Designing a minibinder against a Rotaria fibronectin type-III domain

A tryptophan on one of the target's strands sits amid the surface this binder covers, with hydrophobic side chains and acidic residues around it. The target is a fibronectin type-III domain-containing protein from Rotaria sp. Silwood1, possibly just one domain of it, and the binder is a helical protein of 79 residues. Nothing here is measured: every structure and every outcome is a prediction.

Target sequence: MLMNFKIIGNVVFQSDYFSHRTFRLPPQTPPQYVSIRQPEREKDKRVRLFGNVYVYKLEVEWRGISTSSDEEPLEGYMVKVWEQYQSIRNATIYYVDGSQYTVMIDNLHKNRNYKLRVQAWSLGGEGKYSSPAKEFRFGEL

Starting binder: SEEDEAELARLLAMLKRLVDKLPGGKRRYASRVLRRLRELARSSRGDEDAEKAVLRAARRVLRIFRDMVEMAEEEARRR

In silico complex, binder last:
Amino acid sequence: MLMNFKIIGNVVFQSDYFSHRTFRLPPQTPPQYVSIRQPEREKDKRVRLFGNVYVYKLEVEWRGISTSSDEEPLEGYMVKVWEQYQSIRNATIYYVDGSQYTVMIDNLHKNRNYKLRVQAWSLGGEGKYSSPAKEFRFGEL
Amino acid sequence: SEEDEAELARLLAMLKRLVDKLPGGKRRYASRVLRRLRELARSSRGDEDAEKAVLRAARRVLRIFRDMVEMAEEEARRR
């Protein structure tokens, strides 16, 4: 076989030979301008099981990132949501492809404080988190 | 190594099954990821360090695809 593959550095296939052992870097640019809003009049079916308790969906939005030639191509974003006094390791994770910059999150409990971070990911690994963590409280209105 | 190649083949098969469980738009997205991973898997043959790197990536993708399927199934149950 005349063609070799590159895996490290300039992982761009071509006719030349390659000598690489790892993926390029994960995304190095954190998503920015993370915002959270409550869509008007949206309700979850579970609200009816708890009387006047509402579990709303929230819309999360961020600015998409670009990657450099030193980074693996972007595969998508992760939005991680967890309760304020818990570890991010216990977060609920929402996945969207790299063309999406918004996601609906749900299953939130009223009067609970949450933290949220967004990161990109690629085959090279998970990228940098949006900073600082977005803090919000989900309440009944 | 032969063990790493066998493990990678098993992981890729598991990923394919998960992709097939996803609805339309997410299936297309996951299929692209799987295709790129398969290309890297083929290119890593004969290079032990590259094979281990692809194994790590495949395991990350497996976790992601399982989460995606779980969320899609939960959403379907709520309808």
């Amino acid at each position: 076989m005349l063609m070799n593959f590159k895996i490290i550095g300039n992982v761009v296939f071509q006719s030349d030979y390659f000598s690489h052992r790892t993926f390029r870097l994960p995304p190095q640019t954190p998503p920015q301008y993370v915002s959270i809003r409550q869509p008007e009049r949206e309700k979850d079916k579970r609200v009816r099981l708890f009387g006047n308790v509402y579990v709303y969906k929230l819309e999360v939005e961020w600015r998409g990132i670009s990657t450099s030639s030193d980074e693996e191509p972007l595969e998508g974003y992760m939005v991680k949501v967890w309760e304020q006094y818990q570890s991010i390791r216990n977060a609920t994770i929402y996945y969207v492809d790299g063309s999406q910059y918004t996601v609906m999150i749900d299953n939130l409990h009223k009067n609970r404080n949450y933290k949220l971070r967004v990161q990109a990911w690629s085959l090279g690994g998970e990228g940098k988190y949006s900073s600082p963590a977005k803090e919000f409280r989900f309440g009944e209105l | 190594s032969e063990e790493d190649e066998a493990e990678l083949a098993r992981l890729l098969a598991m990923l394919k099954r998960l992709v097939d469980k996803l609805p339309g738009g997410k299936r297309r997205y996951a299929s692209r990821v799987l295709r790129r991973l398969r290309e890297l898997a083929r290119s890593s043959r004969g290079d032990e360090d590259a094979e281990k790197a692809v194994l790590r990536a495949a395991r990350r993708v497996l976790r992601i695809f399982r989460d995606m399927v779980e969320m899609a199934e939960e959403e379907a149950r709520r309808r």

That tryptophan is target W121. From the binder's second helix, Y29 hydrogen bonds to it and to the backbone of target E75, while R36 forms a salt bridge with E75. The third helix lays A53, V54 and A57 against target F23, and I64, D67 and M68 against target Y95. Each round makes one or more substitutions in the best design so far, called the reference, and is compared with it.

Round 1. The sequence containing S43L/D49Y is predicted to bind about as tightly as the reference. At the end of the second helix, L43 reaches target I7, where serine had no lasting contact. In the third helix, Y49 rests against target H20 and R21, whereas aspartate only grazed R21. The added contacts bring no evident benefit, and neither substitution is kept.

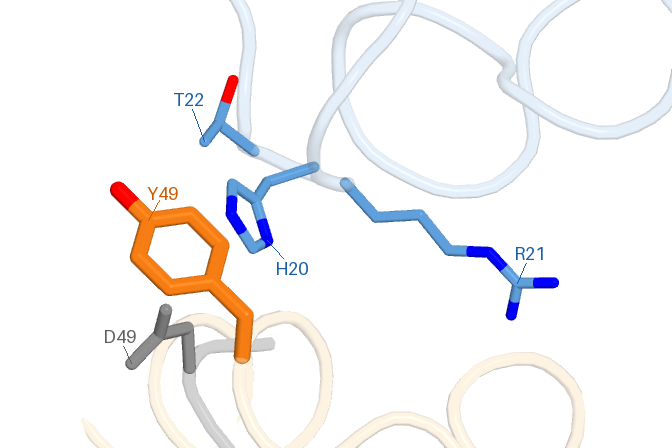
D49Y near target H20, R21 and T22, with the old side chain in gray, the new one in orange and target residues in blue. In every panel, a dashed line is a polar contact in that particular model; the text goes by what most predictions agree on, which may be fewer bonds.

Round 2. Predicted affinity after S43E is essentially unchanged. Neither serine nor glutamate holds a contact with the target, so the new negative charge apparently has nothing to pair with or repel. The starting design remains the reference.

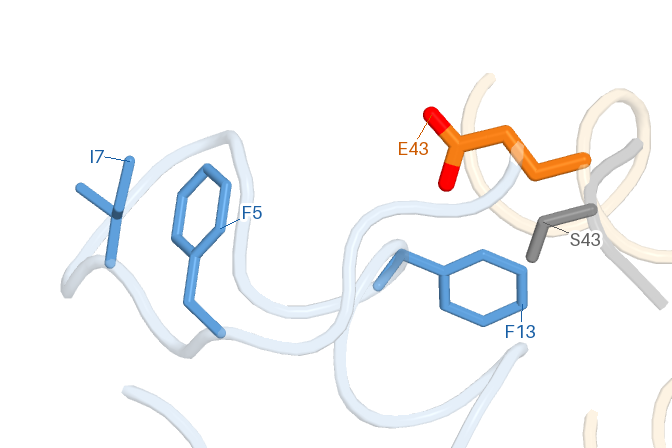
S43E with target F5, I7 and F13.

Round 3. Taken alone, the R79D variant may well bind as tightly as the reference, according to the model. This last residue of the binder lies beyond the third helix and engages the target in neither form, which probably explains why even a charge reversal goes unnoticed. It is not kept.

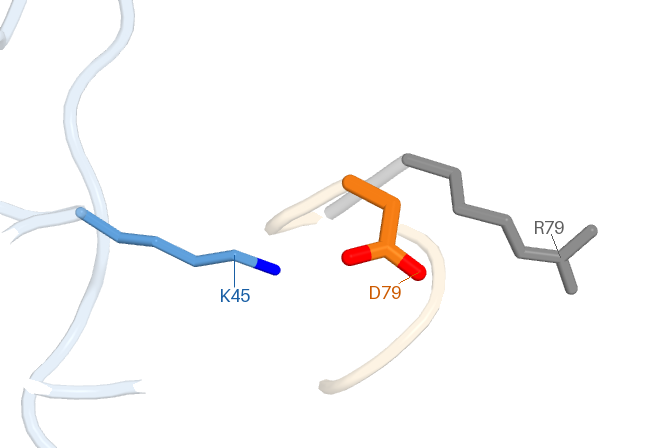
R79D with target K45.

Round 4. The binder is altered by Y29H/V33N/D49Q, and its modelled grip loosens greatly. Y29 made two hydrogen bonds and lay against target E75, V96 and D97; the smaller histidine only brushes E75. One helical turn along, N33 gains a hydrogen bond to target E75, and Q49 meets target H20. However, the binder shifts, losing its R36 salt bridge and the hydrogen bond from its K26 to the backbone of target Y95. Losing the tyrosine is a plausible cause, though the three effects cannot be separated. All are dropped.

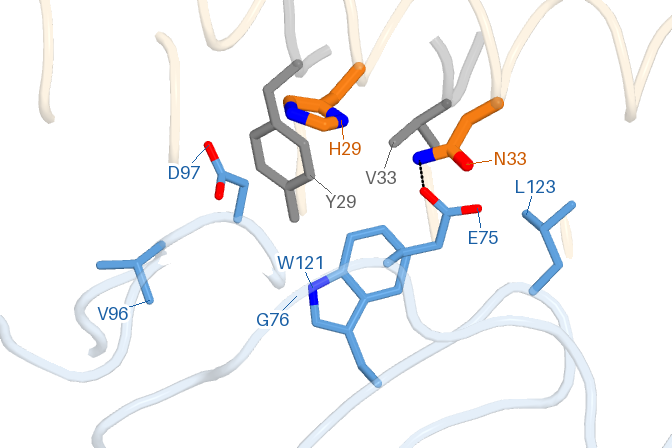
Y29H and V33N among target E75, V96, D97, W121 and L123.

Round 5. Here is what R60P does: it sharply lowers predicted affinity. From the third helix, arginine hydrogen bonds to the backbone of target L123 and leans on G125. Proline does neither, and the binder moves on the target. Since proline lacks the backbone NH that a helix needs, distortion of this contact-bearing helix is a likely explanation. R60 stays.

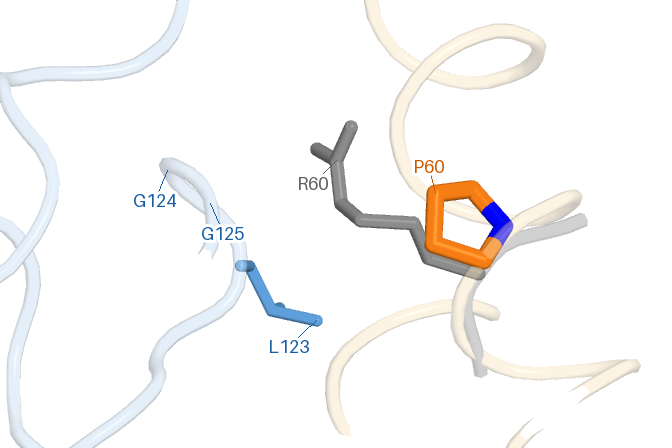
R60P beside target L123, G124 and G125.

Round 6. For the I64M variant, we expect binding to be stronger than the reference's. Methionine sits against the same target residues as isoleucine: M78, Y95 and W121. The differences appear elsewhere, as binder R32 gains salt bridges to target E75 and D97 and a hydrogen bond to the E75 backbone, while binder Y29 loses its own bond to that backbone. The flexible side chain may let the helices settle differently, but its own contacts do not explain the gain. This becomes the reference.

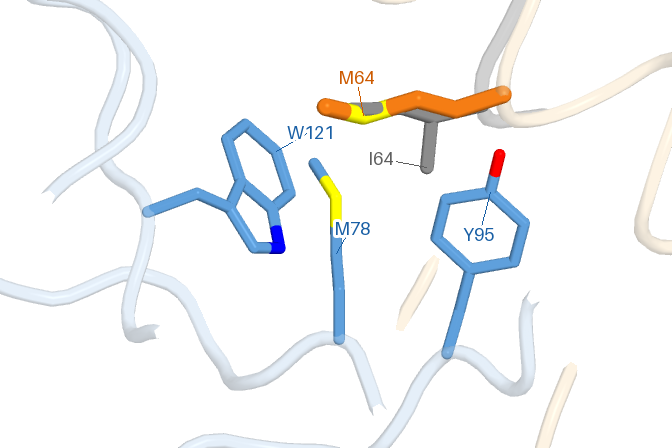
I64M against target M78, Y95 and W121.

Round 7. The sequence containing V33A/A53Q/R60E is predicted to bind far more loosely. Alanine gives up the packing of V33 on target W121, and glutamine only skims target F23, where A53 fitted closely. E60 loses the backbone hydrogen bond and brings a negative charge near target E126, although binder R63 now pairs with that glutamate. Poorer packing and charge repulsion could each contribute. The reference stands.

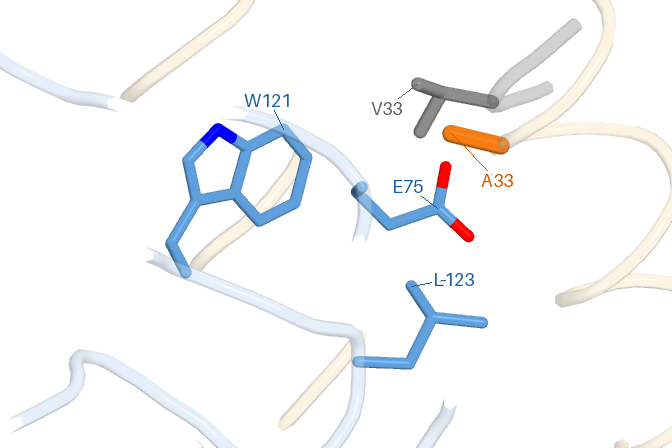
V33A near target E75, W121 and L123.

Round 8. Predicted affinity after L37F/E74Q is much reduced. In the second helix, L37 lightly touches target L123, while phenylalanine presses on both L123 and F23. In the third, position 74 loses only a faint contact with target N107. Meanwhile binder K26 loses its hydrogen bond, and binder R32 its links to target E75. The bulky ring may be displacing the helix, though it is not tested alone. Neither substitution is kept.

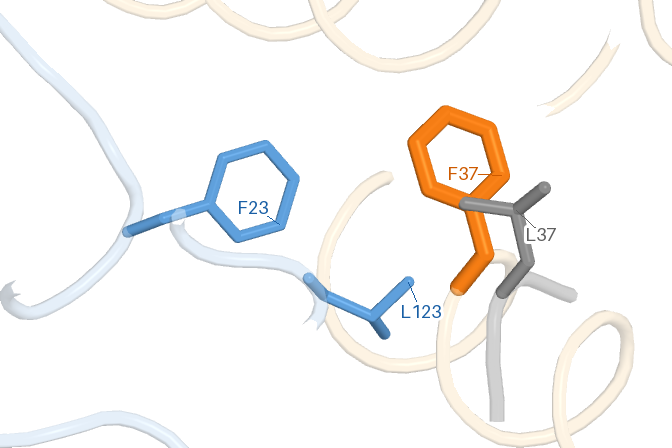
L37F beside target F23 and L123.

Round 9. As modelled, the Y29Q/A53L/D67F variant may well bind far less tightly than the reference. No reliable placement on the target emerges, so we can only consider what is removed: the ring and hydrogen bonds of Y29, the small A53 against target F23, and the hydrogen bond from D67 to target Y95. Any of these losses could matter, and the variant is discarded.

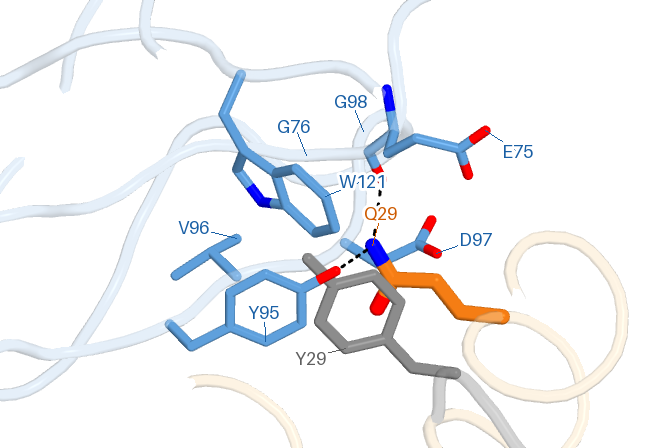
Y29Q with target E75, Y95, V96, D97 and W121.

Round 10. The binder is altered by R45Q, and its predicted grip stays about as it was. Position 45 lies in the loop between the second and third helices, without a steady target contact before or after. Its charge seems to matter little to binding, and the reference is unchanged.

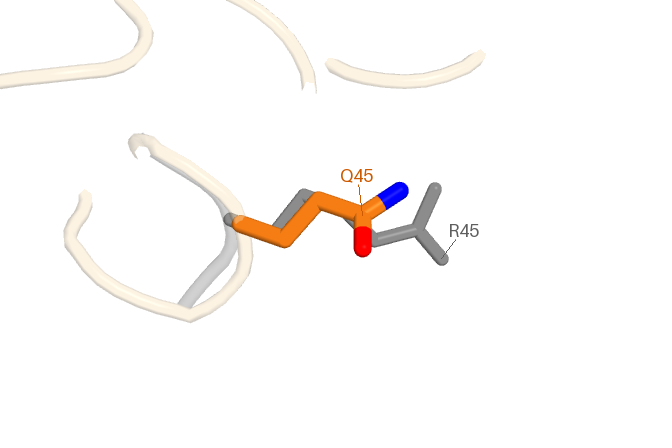
R45Q, with no target residue close enough to be drawn.

Round 11. Here is what S43M/D47N does: it raises predicted affinity. Where serine made no contact, M43 nestles against target Q14, Y17 and F18. In the binder's loop, N47 trades the aspartate's salt bridge with target R21 for a hydrogen bond to the backbone of F18. Binder S44 and A50 also meet target F18, and Y29 regains its bond to the target E75 backbone. Covering this aromatic patch plausibly outweighs the lost ion pair, but the credit belongs to the two substitutions jointly. Both join M64 in the new reference.

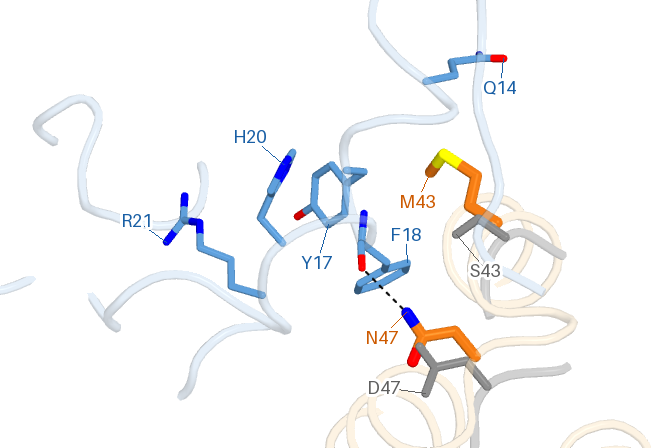
S43M and D47N with target Q14, Y17, F18, H20 and R21.

Round 12. For the A53I variant, we expect binding to be far weaker than the reference's. Alanine lies against target T22 and F23; with isoleucine, the model finds no dependable bound arrangement. This single substitution suggests there is room for little more than a methyl group, which also fits the poor results of the variants carrying Q53 and L53. Alanine stays.

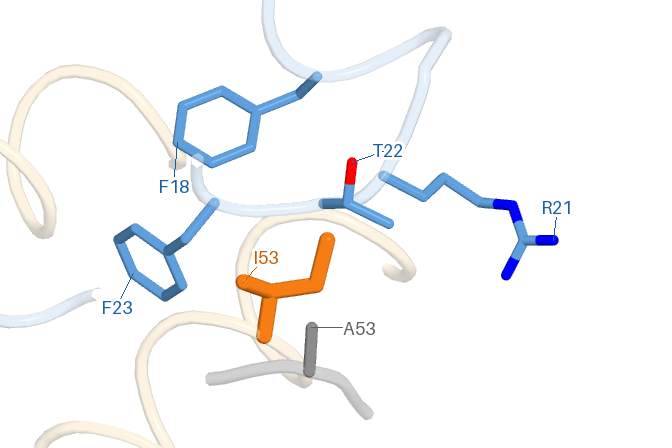
A53I near target F18, R21, T22 and F23.

Round 13. The sequence containing Y29F/V33M/D49N is predicted to bind more loosely. Without the hydroxyl, F29 keeps only a contact with target D97 and loses the hydrogen bonds to target W121 and the backbones of E75 and V96. M33 extends from target W121 to E75 and L123, while position 49 still just grazes target T22. Binder V54 and V61 lose their packing too. The missing hydrogen bonds are a reasonable suspect, as is crowding by methionine. Nothing is carried forward.

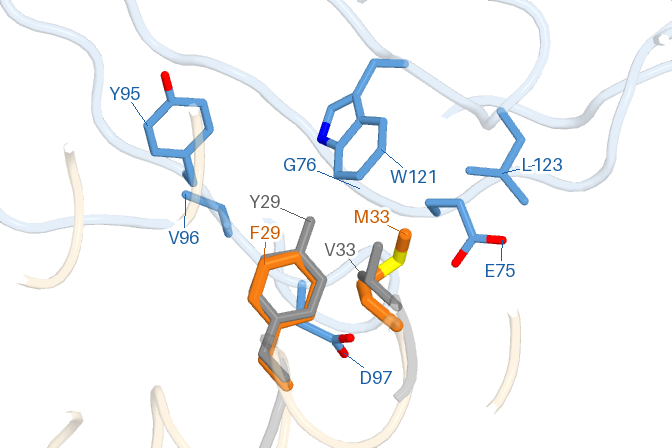
Y29F and V33M among target E75, V96, D97, W121 and L123.

Round 14. Predicted affinity after R60M/R79Q is about the same. M60 exchanges the hydrogen bond to the target L123 backbone for packing on W121 and G125, and Q79 gives up a marginal contact with target R46. Binder N47 also loses its hydrogen bond. Arginine therefore seems replaceable at position 60 by a long, neutral side chain that suits a helix. The reference is retained.

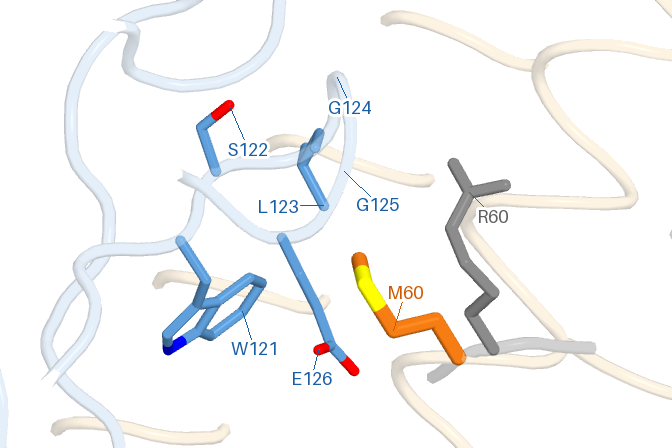
R60M along target W121, L123, G125 and E126.

Round 15. In the prediction, the R32L/M43H variant may well bind far less tightly than the reference. It has no trustworthy bound structure. Leucine cannot form the salt bridges R32 makes with target E75 and D97, and the more polar, rigid histidine may fit poorly where M43 meets target Y17 and F18. We cannot apportion the loss, and both are dropped.

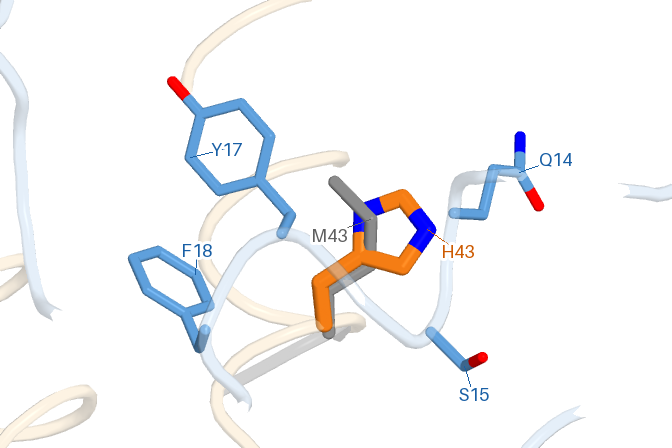
M43H, laid onto the earlier design's pose, near target Q14, S15, Y17 and F18.

Round 16. The binder is altered by Y29W/R60M/M64I, and its predicted grip tightens. W29 keeps the hydrogen bond to the target E75 backbone, gives up those to V96 and W121, and spreads across target Y95, V96, D97 and W121. M60 again packs on target W121 and G125, and the restored I64 recovers contact with target M78. The binder shifts, bringing its L40 and A57 onto target L123 and breaking the salt bridge from its R32 to target D97. Tryptophan's broad ring and hydrogen-bond donor make it an attractive explanation, but it is never tested alone. All three are kept.

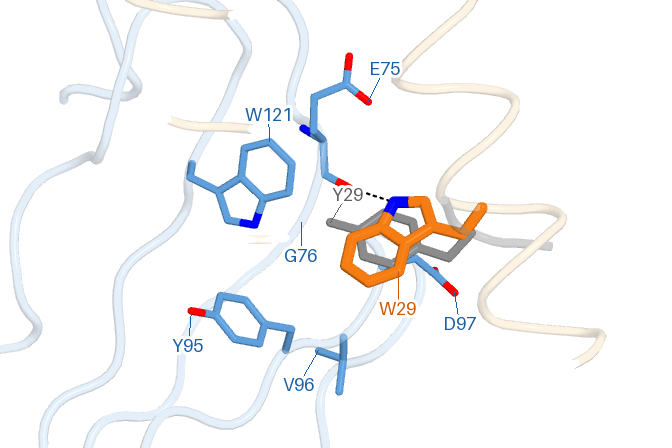
Y29W among target E75, Y95, V96, D97 and W121.

This last variant is the best overall, with a confidently modelled interface and far stronger predicted binding than the start. Its net substitutions are Y29W/S43M/D47N/R60M.

Final binder: SEEDEAELARLLAMLKRLVDKLPGGKRRWASRVLRRLRELARMSRGNEDAEKAVLRAARMVLRIFRDMVEMAEEEARRR

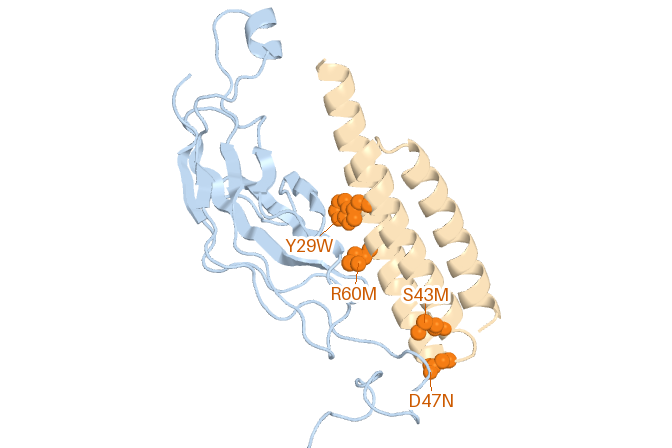
The final complex, with the target in pale blue, the binder in pale orange and side chains that differ from the start as orange spheres.

The predictions favor a binder that surrounds target W121 and Y95 with hydrophobic side chains. At binder position 29 they favor a large aromatic that can donate a hydrogen bond, tryptophan or tyrosine. Around it, they support valine at 33, methionine or arginine at 60, and isoleucine or methionine at 64. Binder L37, L40 and A57 cover target L123, while M68 and M71 cover target Y95 and Y94. Position 53, facing target F23, is best left as alanine.

Polar contacts complete the modelled interface: binder K26 and D67 bond to target Y95, R36 pairs with target E75, and R78 with target D106, although these are not tested individually. M43 and N47 help together when introduced, but are not among the final model's main contacts. Positions 45 and 79 appear tolerant.

The predictions argue most directly against bulk at 53 and proline at 60. With less certainty, since the substitutions come in groups, they also discourage smaller or non-bonding side chains at 29, phenylalanine at 37, an acid at 60 near target E126, and removing R32 along with M43.